Student: A tryptophan in a helix of the target, a TetR/AcrR family transcriptional regulator from Actinomycetes, has several nanobody side chains gathered around it.

The target reads: MKSNVKPTSEEIDRALIDIAAFVFARHGFAQGTVQAIADAAGYSKAAVLKRFGSKERIQDAVVAHAEQASSTLARIGAAQPVGPRRDAVLVEALVEMLGERPGMGALVMGAFWLTREPEVLERLTGAQRTLMEAFDPEVWGDEERRVRVVAAIGAVTAAMMARRDENHPDRADVIVAAGLGALGHRPGS

The starting nanobody reads: QVQLVESGGGLVQPGGSLRLSCAASGIIGDIPLMGWYRQAPGKQRELVARSNSRGITKYADSVKGRFTISRDNDKSTVYLQMNSLKPEDTAVYYCNILYSIGGIFSWEKSWGQGTQVTVSS

Modelled complex:
């Protein structure tokens, strides 16, 4: 089925913010430039600045975007009691979100592996806390649970970032299973 | 550099009260968990009380109803109000925090130096 729907201005802005997240994850807030964001997005520098005003406002938008994503995941998880059902809906939602927002995945991967600027990560501590607490509000007092949640986030994100070809079917079911395995849930149980 | 400054320990009679405080500094990120542990001579260190940043608390059974943990997130400070003290509460009390180390899904524990609480007739 062919879609004829053009993106709204809001959808364009969200896509630009996600691309900016990718640029900032790779280069840091200091070294990432509006020109690099524009080049990656296929827009002129002037067009990007017209939408956002400044690099600093783009940085703020990236942080707000991450906080909104974490809050959305927290609301999805909260519909289920703490435990395997909450874990399952959160892992599924995380996979879906990363498929839609690969820039958020780049920020997560930068946090695990390729930090160039601690200030980016420091500004994201609220989003991280919200995501951890989405799984379990008592996660901080349970070291094994903390480790398993971080491992699940890392496994899902790495797998989503590693896929390369949008012309091949997404194996989201396998990625979800990997995340649940990290949380200690057996497949088919 | 993380610094924990504890205060409020001392000698008190049974039935008395003390209030411990612990102020954390040198932390750029957040502090998801703050709490108090104690260690009596010849015993293992045990949890007394802890509080996450949203006010969810946990207490050791032996202190429930007598001790109250609270925290001031703006000052990065945790308190332990200890009422109806018993000789069995005699111990070194340690502040403990779990804090963010640069926001990379990684947190560390830090311990205070400890403050002596002695409940003696």
């Amino acid at each position: 089925m062919k879609s004829n729907v053009k993106p709204t201005s809001e959808e364009i802005d969200r896509a630009l913010i996600d691309i900016a997240a990718f640029v900032f994850a790779r280069h840091g807030f200091a070294q990432g430039t509006v020109q690099a964001i524009a080049d990656a997005a296929g827009y002129s520098k002037a067009a990007v600045l017209k939408r956002f005003g400044s690099k600093e406002r783009i940085q703020d938008a990236v942080v707000a975007h991450a906080e909104q994503a974490s809050s959305t995941l927290a609301r999805i998880g909260a519909a289920q009691p703490v435990g395997p059902r909450r874990d399952a809906v959160l892992v599924e939602a995380l996979v879906e979100m990363l498929g839609e927002r690969p820039g958020m995945g780049a920020l997560v991967m930068g946090a695990f592996w390729l930090t160039r600027e601690p200030e980016v990560l420091e500004r994201l501590t609220g989003a991280q806390r919200t995501l951890m607490e989405a799984f379990d509000p008592e996660v901080w007092g349970d070291e094994e649970r903390r480790v398993r949640v971080v491992a699940a986030i890392g496994a899902v994100t790495a797998a989503m970032m590693a896929r390369r070809d949008e012309n091949h079917p997404d194996r989201a079911d396998v990625i979800v299973a990997a995340g649940l395995g990290a949380l200690g849930h057996r497949p088919g149980s | 550099q993380v610094q924990l400054v504890e205060s409020g320990g001392g000698l008190v009679q049974p039935g008395g009260s003390l209030r411990l405080s612990c102020a954390a500094s040198g932390i750029i990120g957040d502090i998801p968990l703050m709490g108090w542990y104690r260690q009596a001579p010849g015993k293992q260190r045990e949890l007394v009380a802890r509080s996450n940043s949203r006010g969810i608390t946990k207490y050791a059974d032996s202190v429930k109803g007598r001790f109250t943990i609270s925290r001031d997130n703006d000052k990065s400070t945790v308190y332990l109000q200890m009422n109806s003290l018993k000789p069995e509460d005699t111990a070194v009390y340690y502040c403990n925090i779990l804090y963010s180390i640069g926001g990379i899904f990684s947190w560390e524990k830090s311990w205070g130096q400890g403050t002596q609480v002695t409940v003696s007739s």

What holds them together?

Tutor: That tryptophan is W140, counting sequentially along each chain rather than by an antibody scheme. The binder's P32, L33, L98 and W107 lie against it, while its F105 sits among the target's F112, Q128, M132, V150 and I153. All structures and effects on binding here are computational calls, not measurements.

Student: Take S to N at position 53, R to I at 54, F to V at 105 and W to R at 107. Does the modelled complex tighten or loosen?

Tutor: It loosens greatly, and no reliable pose emerges. Shrinking F105 and putting a charge where W107 meets the target's M132 and W140 plausibly spoils the hydrophobic contact, though no substitution is isolated.

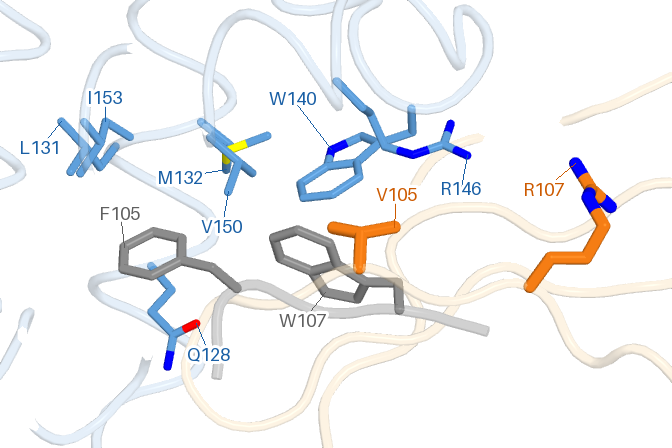
F to V at 105 and W to R at 107, overlaid on the earlier pose near target M132, W140 and V150, with old side chains gray, new ones orange and target residues blue. Each close-up shows one of several predicted models, with close polar atoms joined by dashes; only those that persist from model to model count as bonds in the text.

Student: Does R to G at position 54 leave binding intact?

Tutor: Yes, essentially untouched in the prediction. This CDR2 arginine forms a salt bridge with the target's E133 but also sits near its positive R129. Glycine gives up both, so attraction and repulsion may roughly cancel. The starting design remains the incumbent.

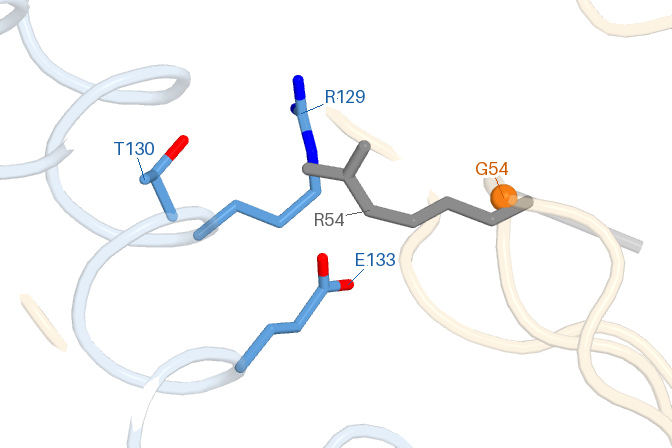
R to G at 54, beside target R129 and E133.

Student: Would the binder bind better or worse after G to F at position 103?

Tutor: Neither, it is expected to be similar. This CDR3 glycine grazes the target's L121 and Q128, and the new ring only brushes W113. The binder's I104 gains contact with W113, to no evident benefit.

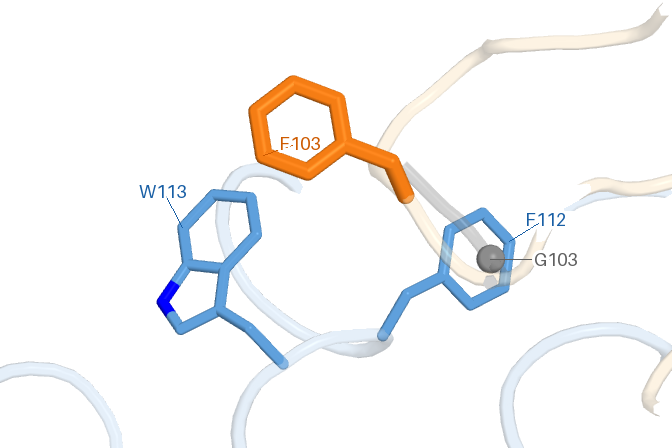
G to F at 103 near target F112 and W113, with the old binder overlaid on the new pose.

Student: What's the verdict on P to I at position 32?

Tutor: Unfavorable: much weaker predicted binding. Isoleucine still touches the target's W140, but the binder's N52 loses its hydrogen bond to the backbone of P137, and the backbone bond to target Q128 passes from F105 to I104. Proline's rigidity may shape CDR1 so that the neighboring loops seat properly.

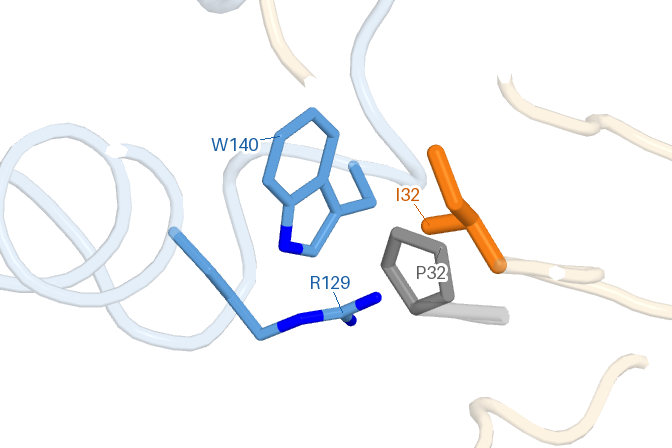
P to I at 32, with target R129 and W140.

Student: Do I to Y at position 28, P to V at 32 and L to K at 98 tighten or loosen the model?

Tutor: They loosen it greatly. Y28 makes no lasting contact, and V32 still meets the target's W140. K98 hydrogen-bonds to W140's backbone, replacing leucine's packing against W140 and R146. The pose shifts, and the binder's F105 lets go of Q128. Losing proline is again a suspect, but so is the lysine.

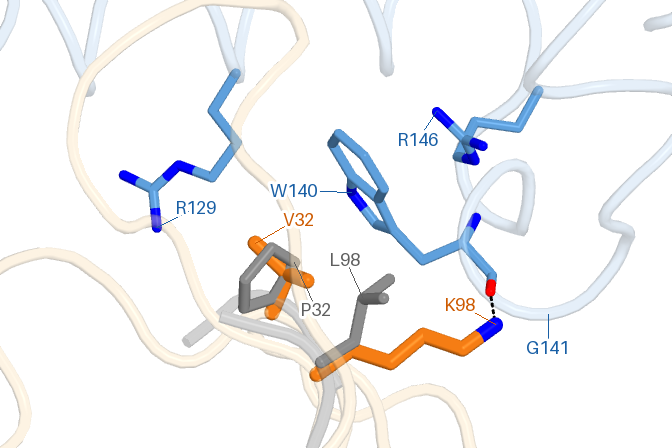
L to K at 98 and P to V at 32, around target W140 and R146.

Student: Does binding survive R to I at position 54, W to F at 107, E to R at 108 and K to T at 109?

Tutor: It is predicted to suffer. F107 keeps the target's W140 but loses M132, while the other three substituted residues have little or no contact. New hydrogen bonds to target T125 and R129 don't compensate. The smaller ring is a plausible cause.

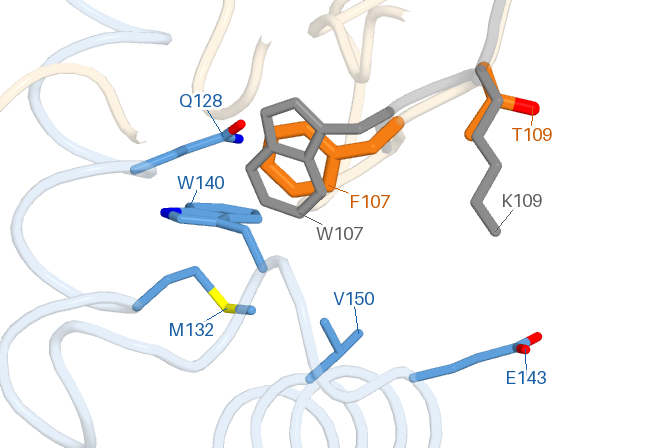
W to F at 107 and K to T at 109, near target M132, W140 and E143.

Student: Better or worse after I to T at position 28, G to P at 102 and K to E at 109?

Tutor: Neither, the mutant should bind similarly. The old residues only skim the target, and their replacements make no consistent contact. The binder's S53 gains a hydrogen bond to target R129, but the incumbent stays.

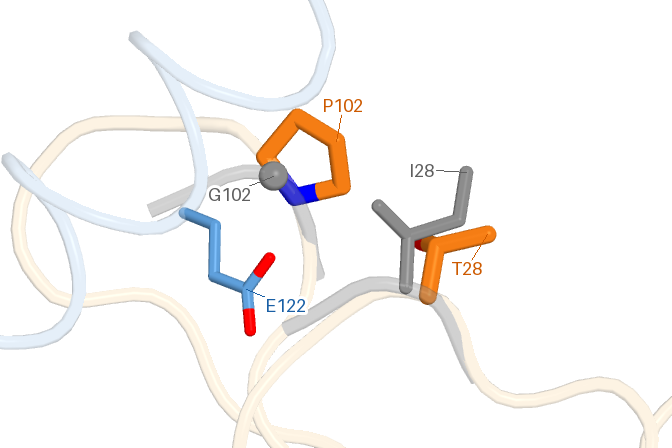
G to P at 102 and I to T at 28, near target E122.

Student: What's the verdict on G to W at position 29, R to T at 50, N to S at 52 and S to T at 100?

Tutor: Indifferent: no real predicted change. The binder loses R50's contact with the target's G141 and N52's bond to P137, and T100 stays clear. Meanwhile W29 reaches target E122, and the binder's K58 pairs with E138. Gains may offset losses.

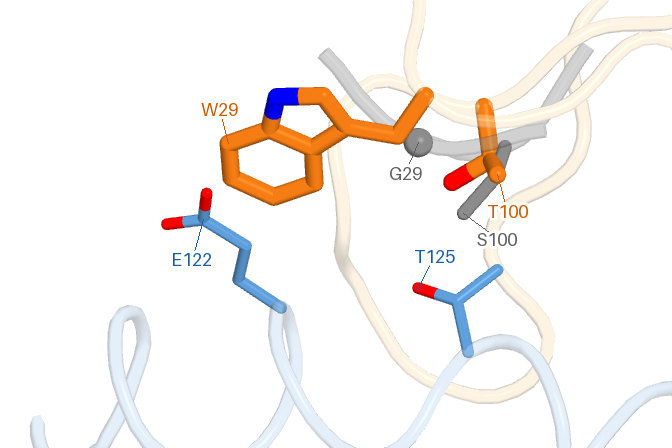
G to W at 29 and S to T at 100, beside target E122 and T125.

Student: Do I to E at position 28, R to S at 50 and N to W at 52 tighten or loosen the computed complex?

Tutor: They loosen it sharply. The same G141 and P137 contacts disappear, but the previous mutant tolerates that. Here bulky W52 presses on the target's E138, and E28 lies near its like-charged E122. Either could be responsible.

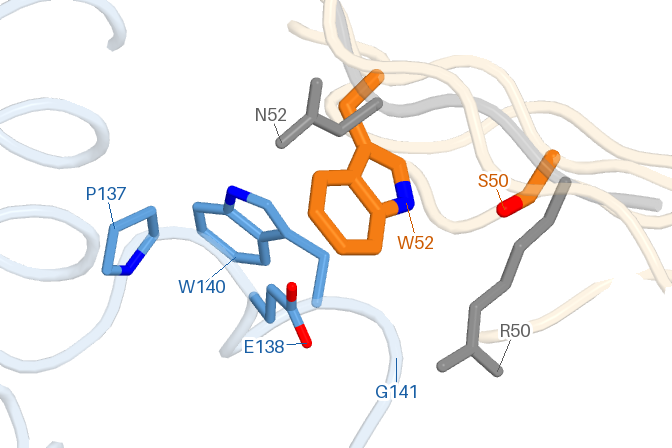
N to W at 52 and R to S at 50, by target P137, E138 and G141.

Student: Do L to A at position 33, I to F at 56, I to P at 104 and S to R at 106 leave binding intact?

Tutor: Yes, and they improve the prediction, making this mutant the incumbent. A33 still touches the target's W140, F56 takes over the contact with P137, and P104 rests on W113 where isoleucine met A111. R106 has no stable partner. Prolines pack well against aromatic rings, which may help at both 56 and 104, but the credit belongs to the group.

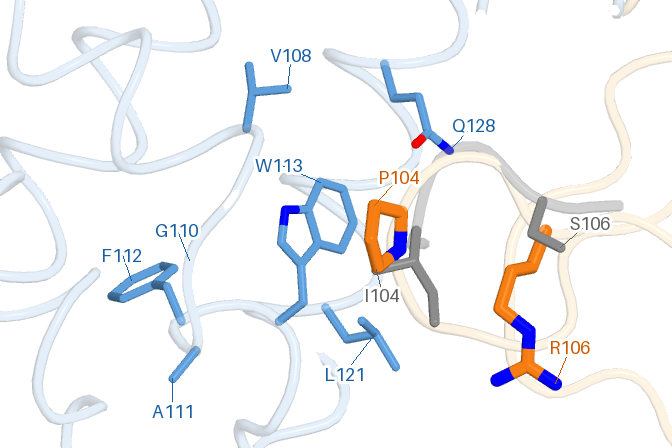
I to P at 104 and S to R at 106, near target A111, W113 and Q128.

Student: Better or worse after R to Q at position 54?

Tutor: Better, by prediction, and this becomes the incumbent. By now R54 has no salt bridge and, like the glutamine, only skims the target's R129 and E133. Removing a positive charge near R129 might help, but the contacts don't settle it.

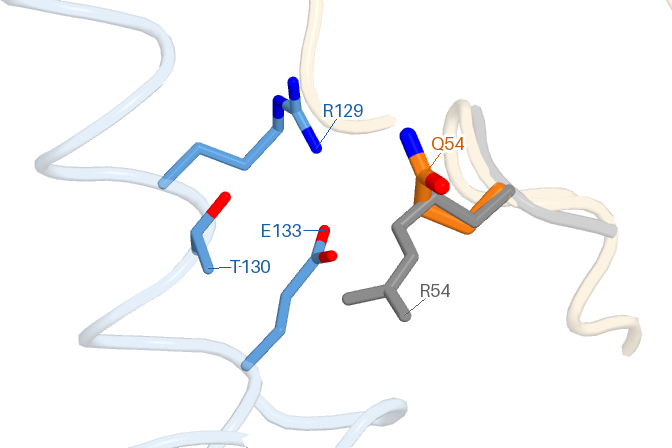
R to Q at 54, beside target R129 and E133.

Student: What's the verdict on Q to E at position 54, F to I at 56, R to S at 106 and W to F at 107?

Tutor: Unfavorable: far weaker predicted binding. In the incumbent, W107 spans the target's Q128, M132, W140, R146 and V150, whereas phenylalanine retains only W140. E54 brings a negative charge near target E133, I56 loses touch with E138, and position 106 stays marginal.

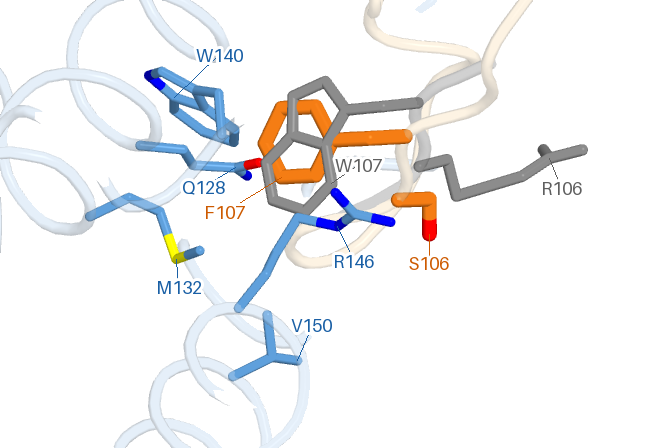
W to F at 107 and R to S at 106, with target Q128, M132, W140, R146 and V150.

Student: Do F to I at position 56, P to L at 104 and W to F at 107 tighten or loosen the modelled complex?

Tutor: They loosen it greatly. F107 again holds only the target's W140, I56 keeps only P137, and L104 trades M109 and W113 for V108. Every mutant with F107 fares worse, suggesting this surface needs the larger ring, although that substitution never comes alone.

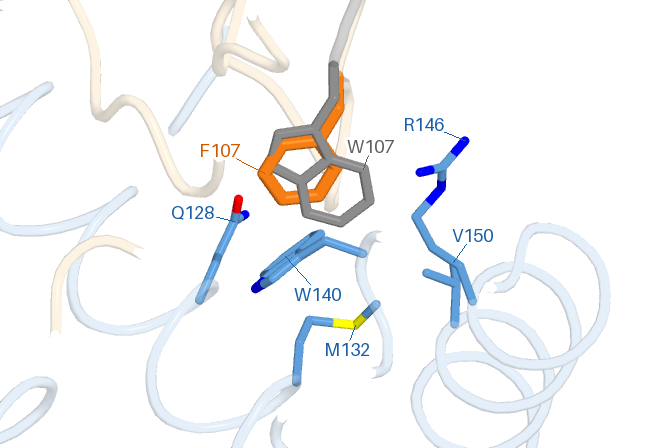
W to F at 107, among target M132, W140, R146 and V150.

Student: Is binding intact after I to V at position 28, D to Y at 30, A to P at 33 and F to G at 105?

Tutor: No, it is predicted to be severely impaired, with no dependable pose. Glycine removes the ring lodged among the target's V108, M132, V150 and I153, and tyrosine cannot replace D30's salt bridge to R129. Proline might also distort CDR1, so the blame cannot be assigned.

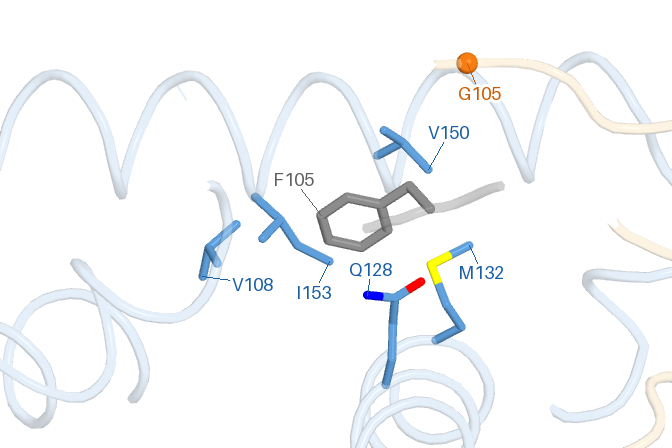
F to G at 105, overlaid on the earlier pose among target V108, M132, V150 and I153.

Student: Better or worse after I to N at position 28, G to L at 29 and G to P at 102?

Tutor: Better in the model, so these carry forward. N28 gives up the target's P118, but L29 settles against L121 and E122, and P102 also meets L121. Covering that leucine with nonpolar side chains may explain the gain. P102 also appears in an earlier neutral mutant, so context probably matters.

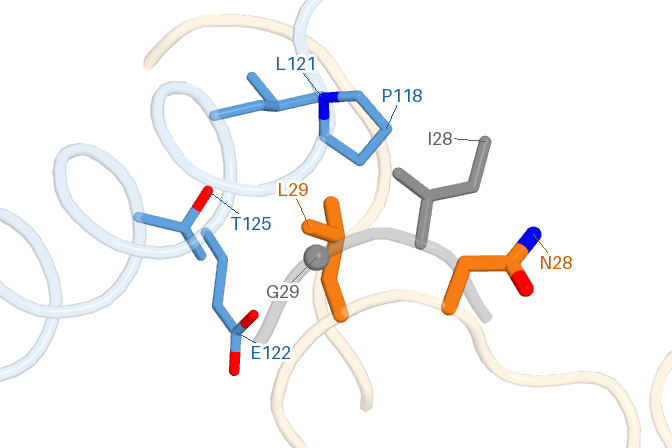
G to L at 29 and I to N at 28, near target P118, L121 and E122.

Student: What's the verdict on Q to G at position 54?

Tutor: Indifferent: predicted binding is about the same. Glutamine's faint contacts with the target's R129 and E133 vanish, and the salt bridge to E138 passes from the binder's R50 to K58. The incumbent keeps Q54.

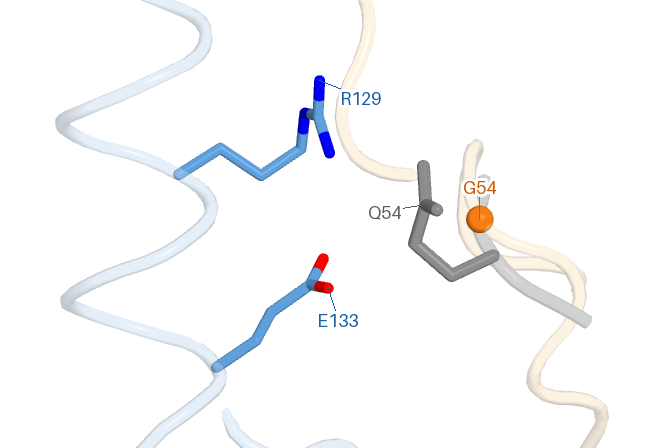
Q to G at 54, beside target R129 and E133.

Student: Which design is best overall?

Tutor: The incumbent, with N28, L29, A33, Q54, F56, P102, P104 and R106. It is predicted to bind far better than the start, with a confidently modelled interface.

Its sequence is: QVQLVESGGGLVQPGGSLRLSCAASGINLDIPAMGWYRQAPGKQRELVARSNSQGFTKYADSVKGRFTISRDNDKSTVYLQMNSLKPEDTAVYYCNILYSIPGPFRWEKSWGQGTQVTVSS

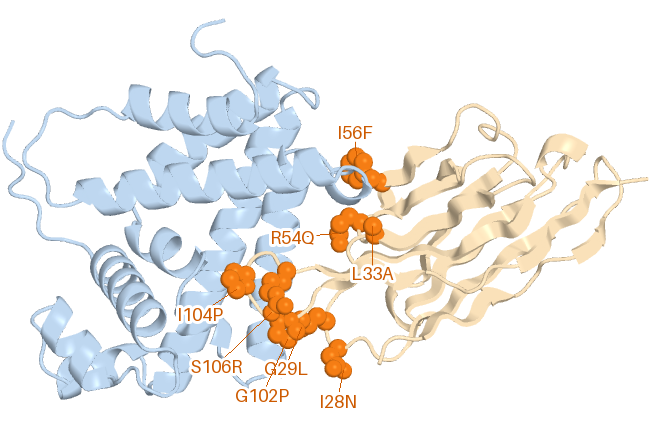
The final complex, with the target pale blue, the binder pale orange and side chains that differ from the start as orange spheres.

Student: So what does this target want?

Tutor: The predictions favor two large aromatics in CDR3: F105 among the target's V108, M109, M132, V150 and I153, and W107 across M132, W140 and V150. Around W140 they favor a rigid P32, with nonpolar residues at 33 and 98, while acidic D30 pairs with the target's R129. At the edges, the best model covers target L121 with L29 and P102, W113 with P104, and P137 with F56, though these arrive in groups. Position 54 does well uncharged.

They disfavor replacing P32 with isoleucine and, on the evidence of combined substitutions, shrinking 105 or 107, putting charge at 98 or 107, adding bulk at 52, or placing acids beside the target's E122 and E133.